# Reshaping a minibinder against an HSP20 family protein

A histidine sits on a strand of the target, an HSP20 family protein from Persephonella, offering both a ring to pack against and partners for hydrogen bonds. The starting design, a 67-residue minibinder, met this region mainly through its second and third helices and the loop that follows them. Every structure and binding effect described here was computed, not measured.

Target sequence: MSALNVIKPPVDIVEEVDRYLVIVDLPGVKPENVEIKGYDTYIEITGIREPVKSGNYILMERFSGKFKRKIHFKRDVDISSATATFRNGVLIINIPKSKGKVIYSATTIIIRR

Starting binder: DTRQWLLDEMKRHPDSALGQVYRAQLRALERTGELKSEAELREDAELDPTLSEGVVEEYLRRRRAAQ

A model of the two together, with the target as the first chain:
Amino acid sequence: MSALNVIKPPVDIVEEVDRYLVIVDLPGVKPENVEIKGYDTYIEITGIREPVKSGNYILMERFSGKFKRKIHFKRDVDISSATATFRNGVLIINIPKSKGKVIYSATTIIIRR
Amino acid sequence: DTRQWLLDEMKRHPDSALGQVYRAQLRALERTGELKSEAELREDAELDPTLSEGVVEEYLRRRRAAQ
Repeated sequence: MSALNVIKPPVDIVEEVDRYLVIVDLPGVKPENVEIKGYDTYIEITGIREPVKSGNYILMERFSGKFKRKIHFKRDVDISSATATFRNGVLIINIPKSKGKVIYSATTIIIRR
Repeated sequence: DTRQWLLDEMKRHPDSALGQVYRAQLRALERTGELKSEAELREDAELDPTLSEGVVEEYLRRRRAAQ
């Protein structure tokens, strides 16, 4: 049972020499409803998936509501250089590995369209 | 001292889920002056697919043994 009544979207993580790619399935989610906060050792992905239609649903198997994921990395990362894109319901976050600098404050990673 | 213990443990486990927990605790200590609670660590494991509840239990066991 989830400790938070939130959706946990599927995630793949690809490690490359100088970066991580974090790939998240967010079908039916509007980009403005996605927030990515980054720290020197992890990122948080939060948001809301809205129902497609308002009305009287007689069958509802698709979950609508809040979603959240956290990804901790084995290495320090350079969040200030991170980029993100969201296309066709797939969020891709490009997170460079850090070359030694530590940033303690949270940073919002902007999704580019 | 707790900070030094975390640094030493992190160096011994640089490429593991346990190392991720040590790194997260070190940064929490640096940022706020306090370690993440057991409840916070379990929440992290719930939300982070790279962590598991077994790793949190192992971290807690090792920390308790070091005190």

Each variant was made from the best design so far and compared with it.

## The second and third helices

The first variant carried E43->F in binder helix 3, where the glutamate had rested against target L4. For binding, the replacement was predicted to be highly detrimental. No reliable pose emerged, so the cause is uncertain, though a bulky ring may have been unsuited to a spot near the target's lysines.

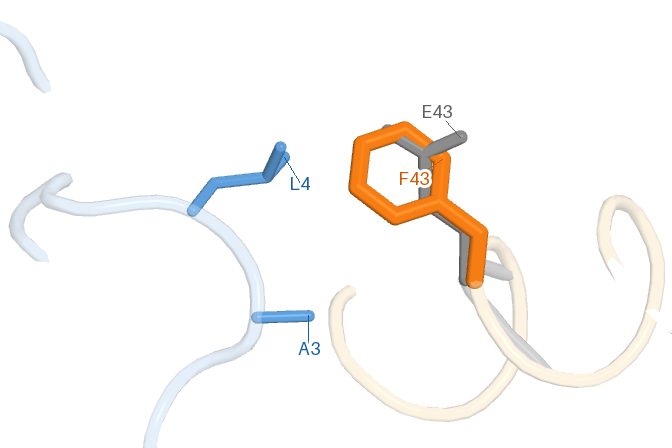
E43->F overlaid on the earlier pose near target A3 and L4, with the old side chain gray, the new one orange and target residues blue. Throughout, dashed lines are the polar contacts of just the one model drawn; the text follows the consensus of the predictions, so the two can differ.

R27->E and D48->E came together. Binder R27, in helix 2, had touched target T41 and V102 and formed salt bridges with D40 and D76. Binder D48, in the loop after helix 3, had lain against target K70, I71 and H72, hydrogen-bonding to the histidine's side chain and backbone. In the model, the pair appeared to leave the binder far worse at binding. The complex could not be placed with confidence. Charge reversal beside the aspartates and a lengthened hydrogen-bonding side chain were both plausible causes.

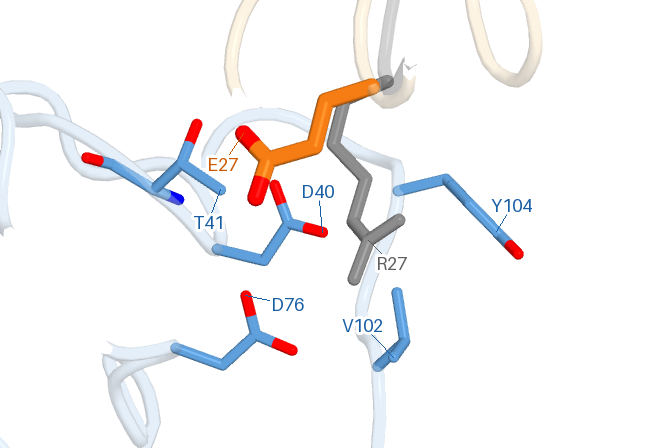
R27->E overlaid on the earlier pose, with target D40, T41 and D76.

Q20->M replaced a helix 2 glutamine that had leaned on target H72, F73 and K74 and hydrogen-bonded to the H72 backbone. In silico, it raised affinity. Methionine kept the packing without the hydrogen bond, suggesting that a flexible nonpolar chain suited this surface better than an amide. This variant became the best design so far.

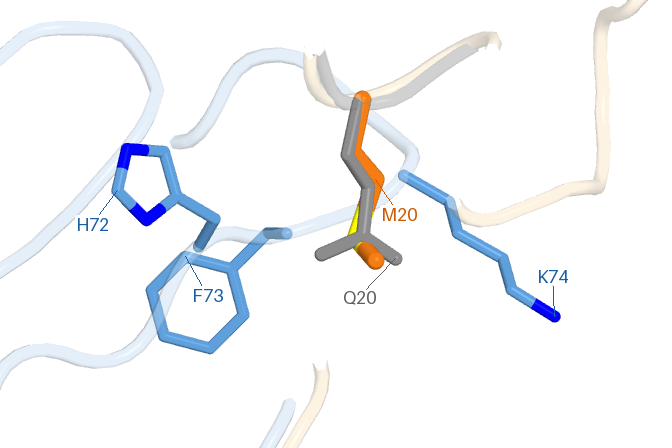
Q20->M with target H72, F73 and K74.

E30->K reversed the charge of a helix 2 residue that, in this design, formed a salt bridge with target K101. When introduced, it impaired predicted binding. The new lysine lay against target Y104, which apparently did not make up for the lost ion pair.

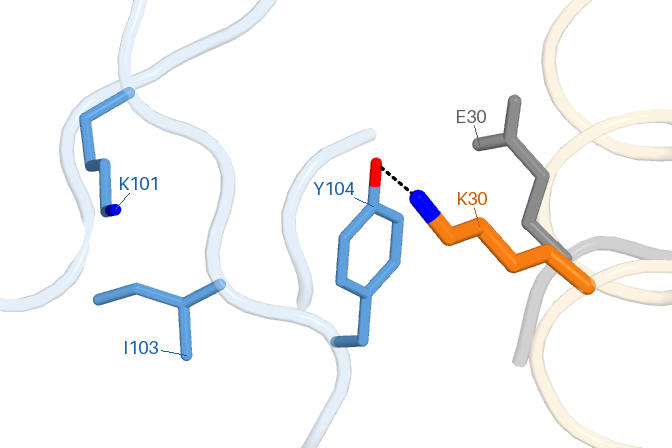
E30->K with target K101, I103 and Y104.

## The binder's loop and the helices before it

L51->F enlarged a loop residue that had packed against target H72. It seemed to diminish modelled affinity. Phenylalanine still touched the histidine, and binder K36 gained a hydrogen bond to it, so the contacts did not explain the decline. The flat ring may simply have fitted less well.

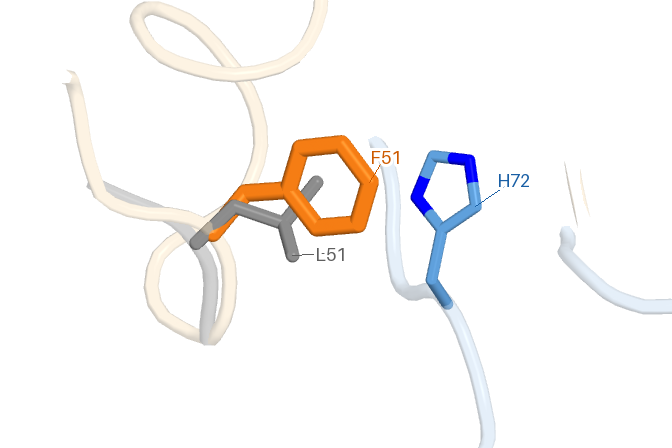
L51->F beside target H72.

In the same loop, P49->A removed a proline that had sat against target R69 and I71. The binder's predicted grip was greatly loosened, and no dependable pose remained. Proline restricts the backbone as well as supplying nonpolar surface, so it may have held the loop in shape against the target strand.

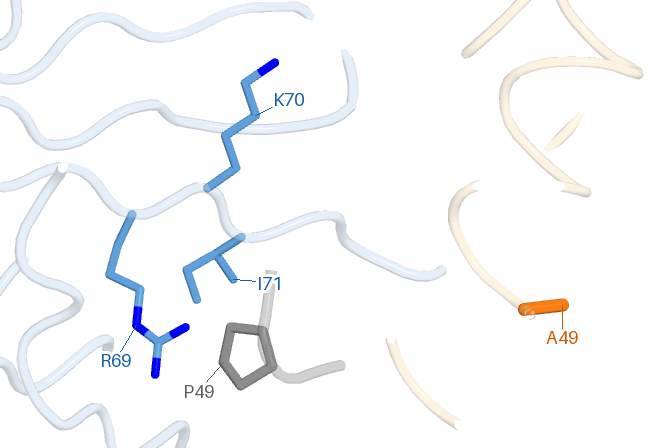
P49->A overlaid on the earlier pose, with target R69, K70 and I71.

Another variant combined E30->V with A39->G. Binder E30 had paired with target K101, while A39, in helix 3, had no persistent target contact. Together they were computed to be severely detrimental to binding, and the docking was uncertain. Valine cannot form a salt bridge, and both valine and glycine favor helices less than the residues they replaced, so either could have contributed.

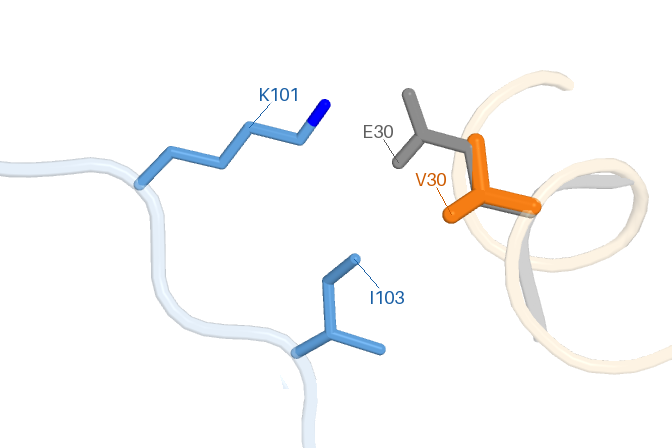
E30->V overlaid on the earlier pose, with target K101 and I103.

E43->F was then tried in the design containing M20, where the glutamate only grazed target L4 and K70. In the model, it again left the binder much worse at binding, with no credible pose. Such light contact did not account for so large an effect, although a negative charge may help near lysines even without close pairing.

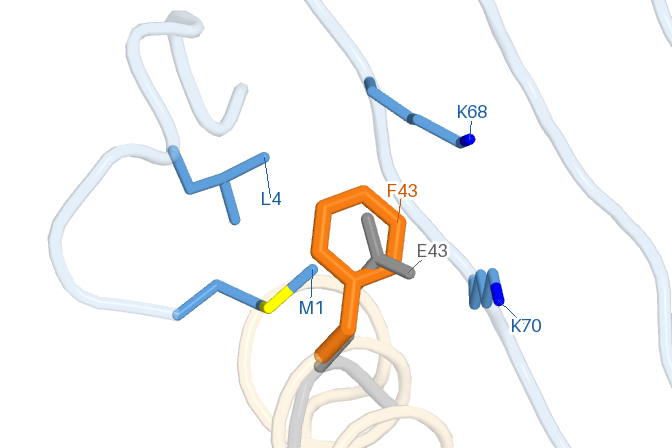
E43->F overlaid on the earlier pose, with target L4, K68 and K70.

L51->H put a polar ring in place of the binder leucine that lay against target H72. In silico, it lowered affinity. The new histidine made no lasting target contact, and although binder P49 gained contact with target V11, binder R31 lost its salt bridge to target D40. As with phenylalanine, a ring seemed a poor substitute for an aliphatic chain here.

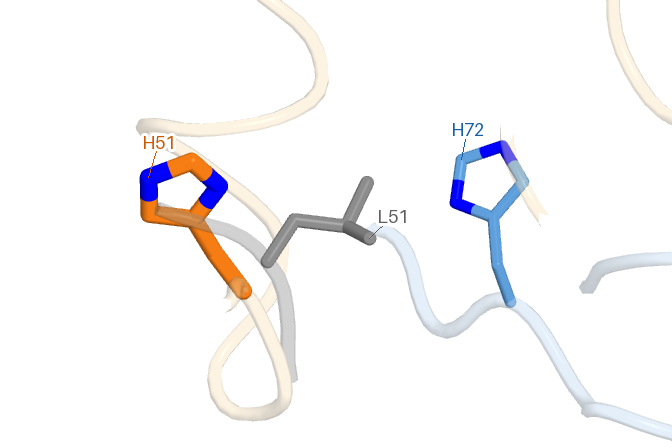
L51->H beside target H72.

## Along the target strand from K68 to H72

M20->R put a charge on the helix 2 position that had packed against target H72, F73 and K74. Once introduced, it sharply impaired predicted binding. The model found no convincing arrangement of the complex. Arginine probably gave up favorable nonpolar packing while bringing positive charge close to target K74 and R75.

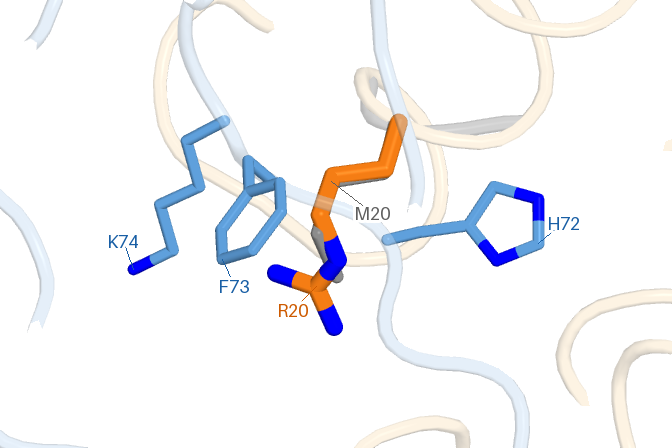
M20->R overlaid on the earlier pose, with target H72, F73 and K74.

D44->E lengthened a helix 3 residue that had formed a salt bridge with target K70 and touched H72. It seemed to reduce computed affinity. Glutamate kept the salt bridge and packed along the lysine, but no longer touched the histidine. The shorter aspartate apparently had the reach to serve both neighbors.

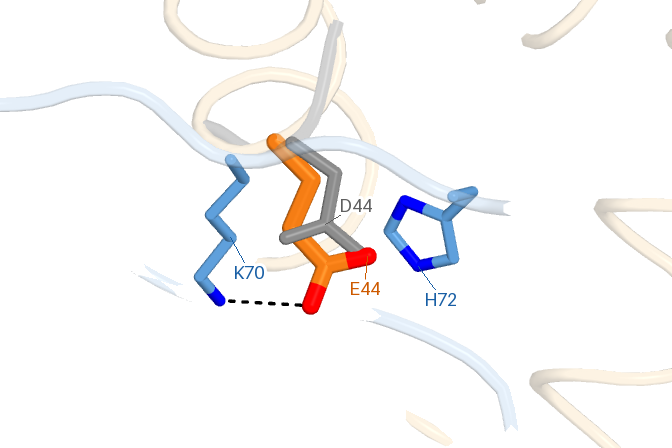
D44->E with target K70 and H72.

L47->Q altered a helix 3 leucine whose side chain had nestled against target L4, K68 and K70, while its backbone hydrogen-bonded to R69 and K70. The modelled grip was thereby weakened greatly, and no trustworthy pose was found. Lysines have long hydrocarbon stems, and a polar amide probably covered these less favorably than leucine had.

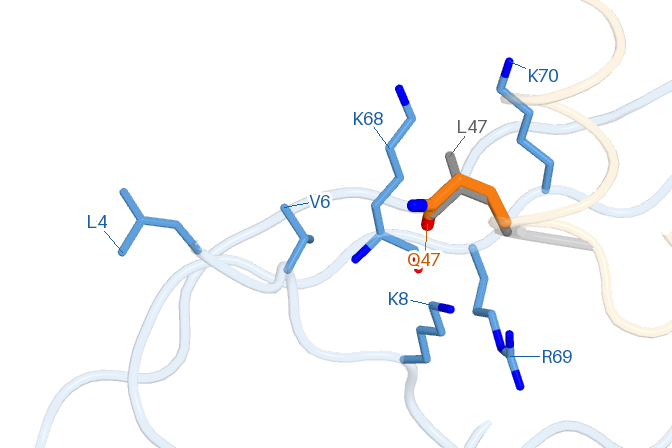
L47->Q overlaid on the earlier pose, with target L4, K68, R69 and K70.

L47->D placed a negative charge at that same position between the target's lysines. For binding, it was predicted to be strongly detrimental. Aspartate formed a salt bridge with target K68 and kept the backbone bond to K70, but lost the L4 contact and the bond to R69. Binder E46 also left target L4, gaining a backbone hydrogen bond to K8. An ion pair seemingly could not replace nonpolar bulk here.

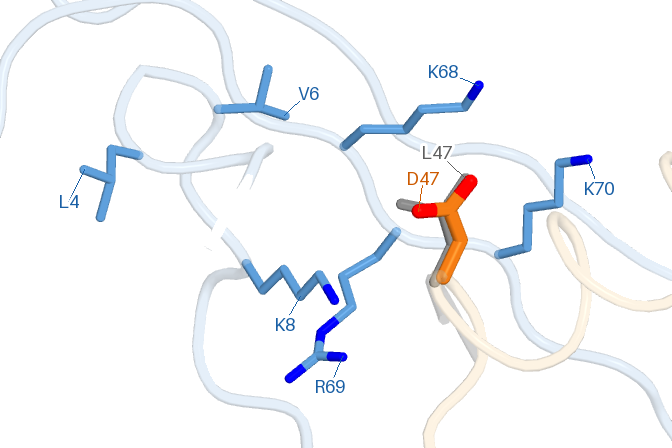
L47->D with target L4, K68, R69 and K70.

L51->I exchanged the loop leucine beside target H72 for its isomer. In the model, it appeared to leave the binder better at binding. Isoleucine kept the packing, binder K36 gained a hydrogen bond to target H72, and binder E43 gained a salt bridge with target K70. The K36 bond had also appeared with phenylalanine, so it could not alone explain the gain. Branching nearer the backbone may have seated the loop better. This became the best design so far.

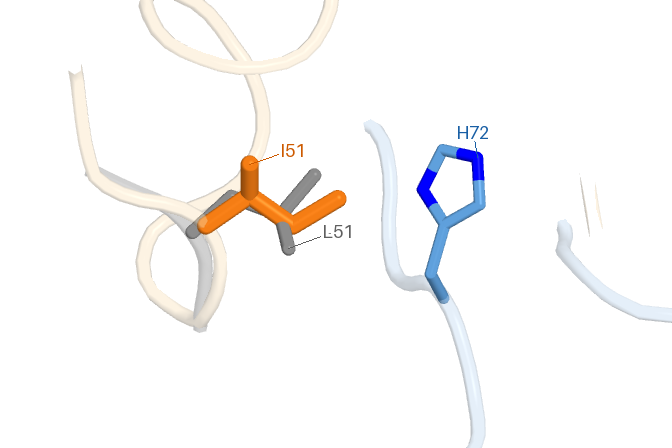
L51->I beside target H72.

T50->F enlarged a loop residue that had only brushed target I13 and H72. In silico, affinity was essentially unaltered. The ring packed against target I13, and binder R31 picked up target Y39 and Y104. However, binder E46 lost its salt bridge to target K8, binder P49 lost contact with target R69, and the binder's E43 came close to a like charge. Gains and losses may have cancelled, and T50 was kept.

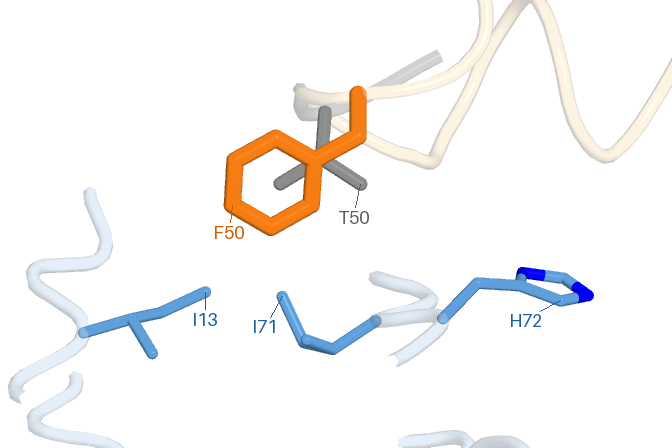
T50->F with target I13, I71 and H72.

## The target's aspartates and the lysines opposite helix 3

R27->Y and R31->F replaced two helix 2 arginines with aromatic residues. Binder R27 had lain against target D40 and T41 and paired with D76, while binder R31 had paired with target D40. Introduced together, they badly impaired predicted binding, leaving the pose undetermined. Removing positive charge from this acidic patch was the likely cause, though neither replacement was tested alone.

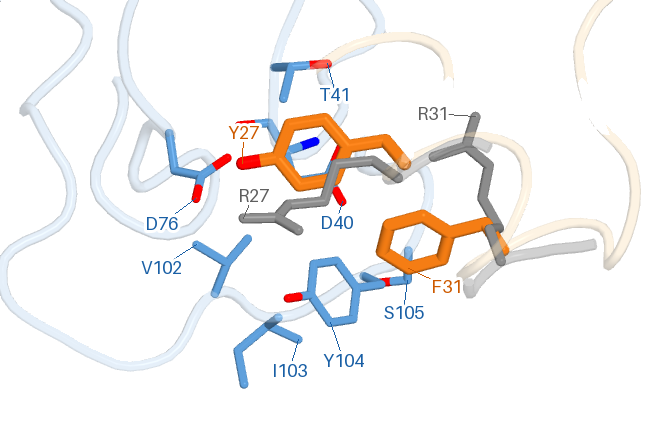
R27->Y and R31->F overlaid on the earlier pose, with target D40, T41, D76 and Y104.

A28->L was paired with L47->W. Binder A28, in helix 2, had no sustained target contact, whereas binder L47 had packed against target K68 and K70 and made backbone hydrogen bonds to R69 and K70. The pair seemed to enhance predicted affinity. Tryptophan preserved those interactions and also reached target V6 and K8, while the new leucine only skimmed target D40. Binder R31 gained packing against target D40 and Y104, and binder E43 switched its salt bridge from target K70 to K68. A broad ring covering valine and the lysine stems was a plausible reason, but the replacements were never separated. Both were kept.

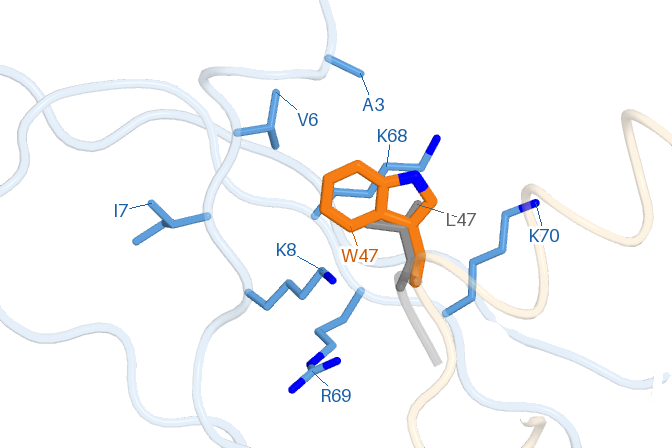
L47->W with target V6, K8, K68 and K70.

## What this target wants from a binder

The best design overall carried Q20->M, A28->L, L47->W and L51->I. It was predicted to bind far better than the starting design, with a confidently modelled interface.

Final binder: DTRQWLLDEMKRHPDSALGMVYRAQLRLLERTGELKSEAELREDAEWDPTISEGVVEEYLRRRRAAQ

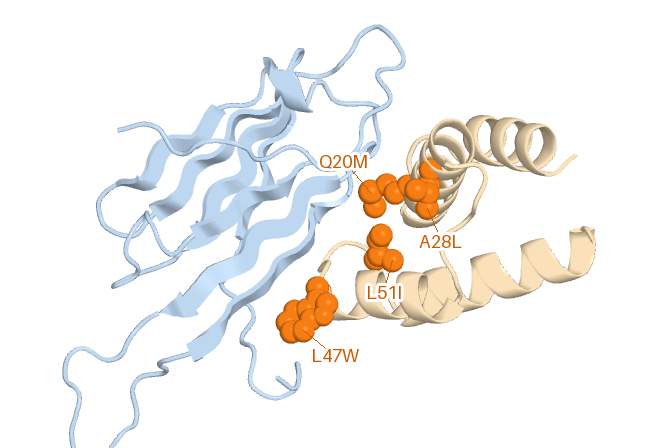
The whole final complex, with the target pale blue, the binder pale orange and side chains that differ from the start as orange spheres.

The predictions favored surrounding target H72 with closely fitted binder side chains: a flexible nonpolar methionine at 20, a short aspartate at 44 and an isoleucine at 51. Binder D48 hydrogen-bonded to the histidine, although it was only ever changed alongside another residue, and the neighboring position 49 favored proline. Arginine at 20, glutamate at 44, alanine at 49 and the rings tried at 51 all lowered predicted binding, while extra bulk at 50 brought no net gain.

At binder position 47, the predictions favored a large nonpolar side chain over the target's lysine stems, with the backbone bonded to target R69 and K70. Leucine served, and tryptophan did well in company with L28. Polar or acidic residues there were strongly disfavored, even when a salt bridge formed.

Around this core, the predictions favored keeping complementary charges: binder E43, D44 and E46 toward the target's lysines, and binder R23, R27 and R31 toward target D40 and D76, though the evidence on the arginines came only from contacts and paired replacements. They also argued against phenylalanine at 43 and lysine at 30, where the original glutamates fared better.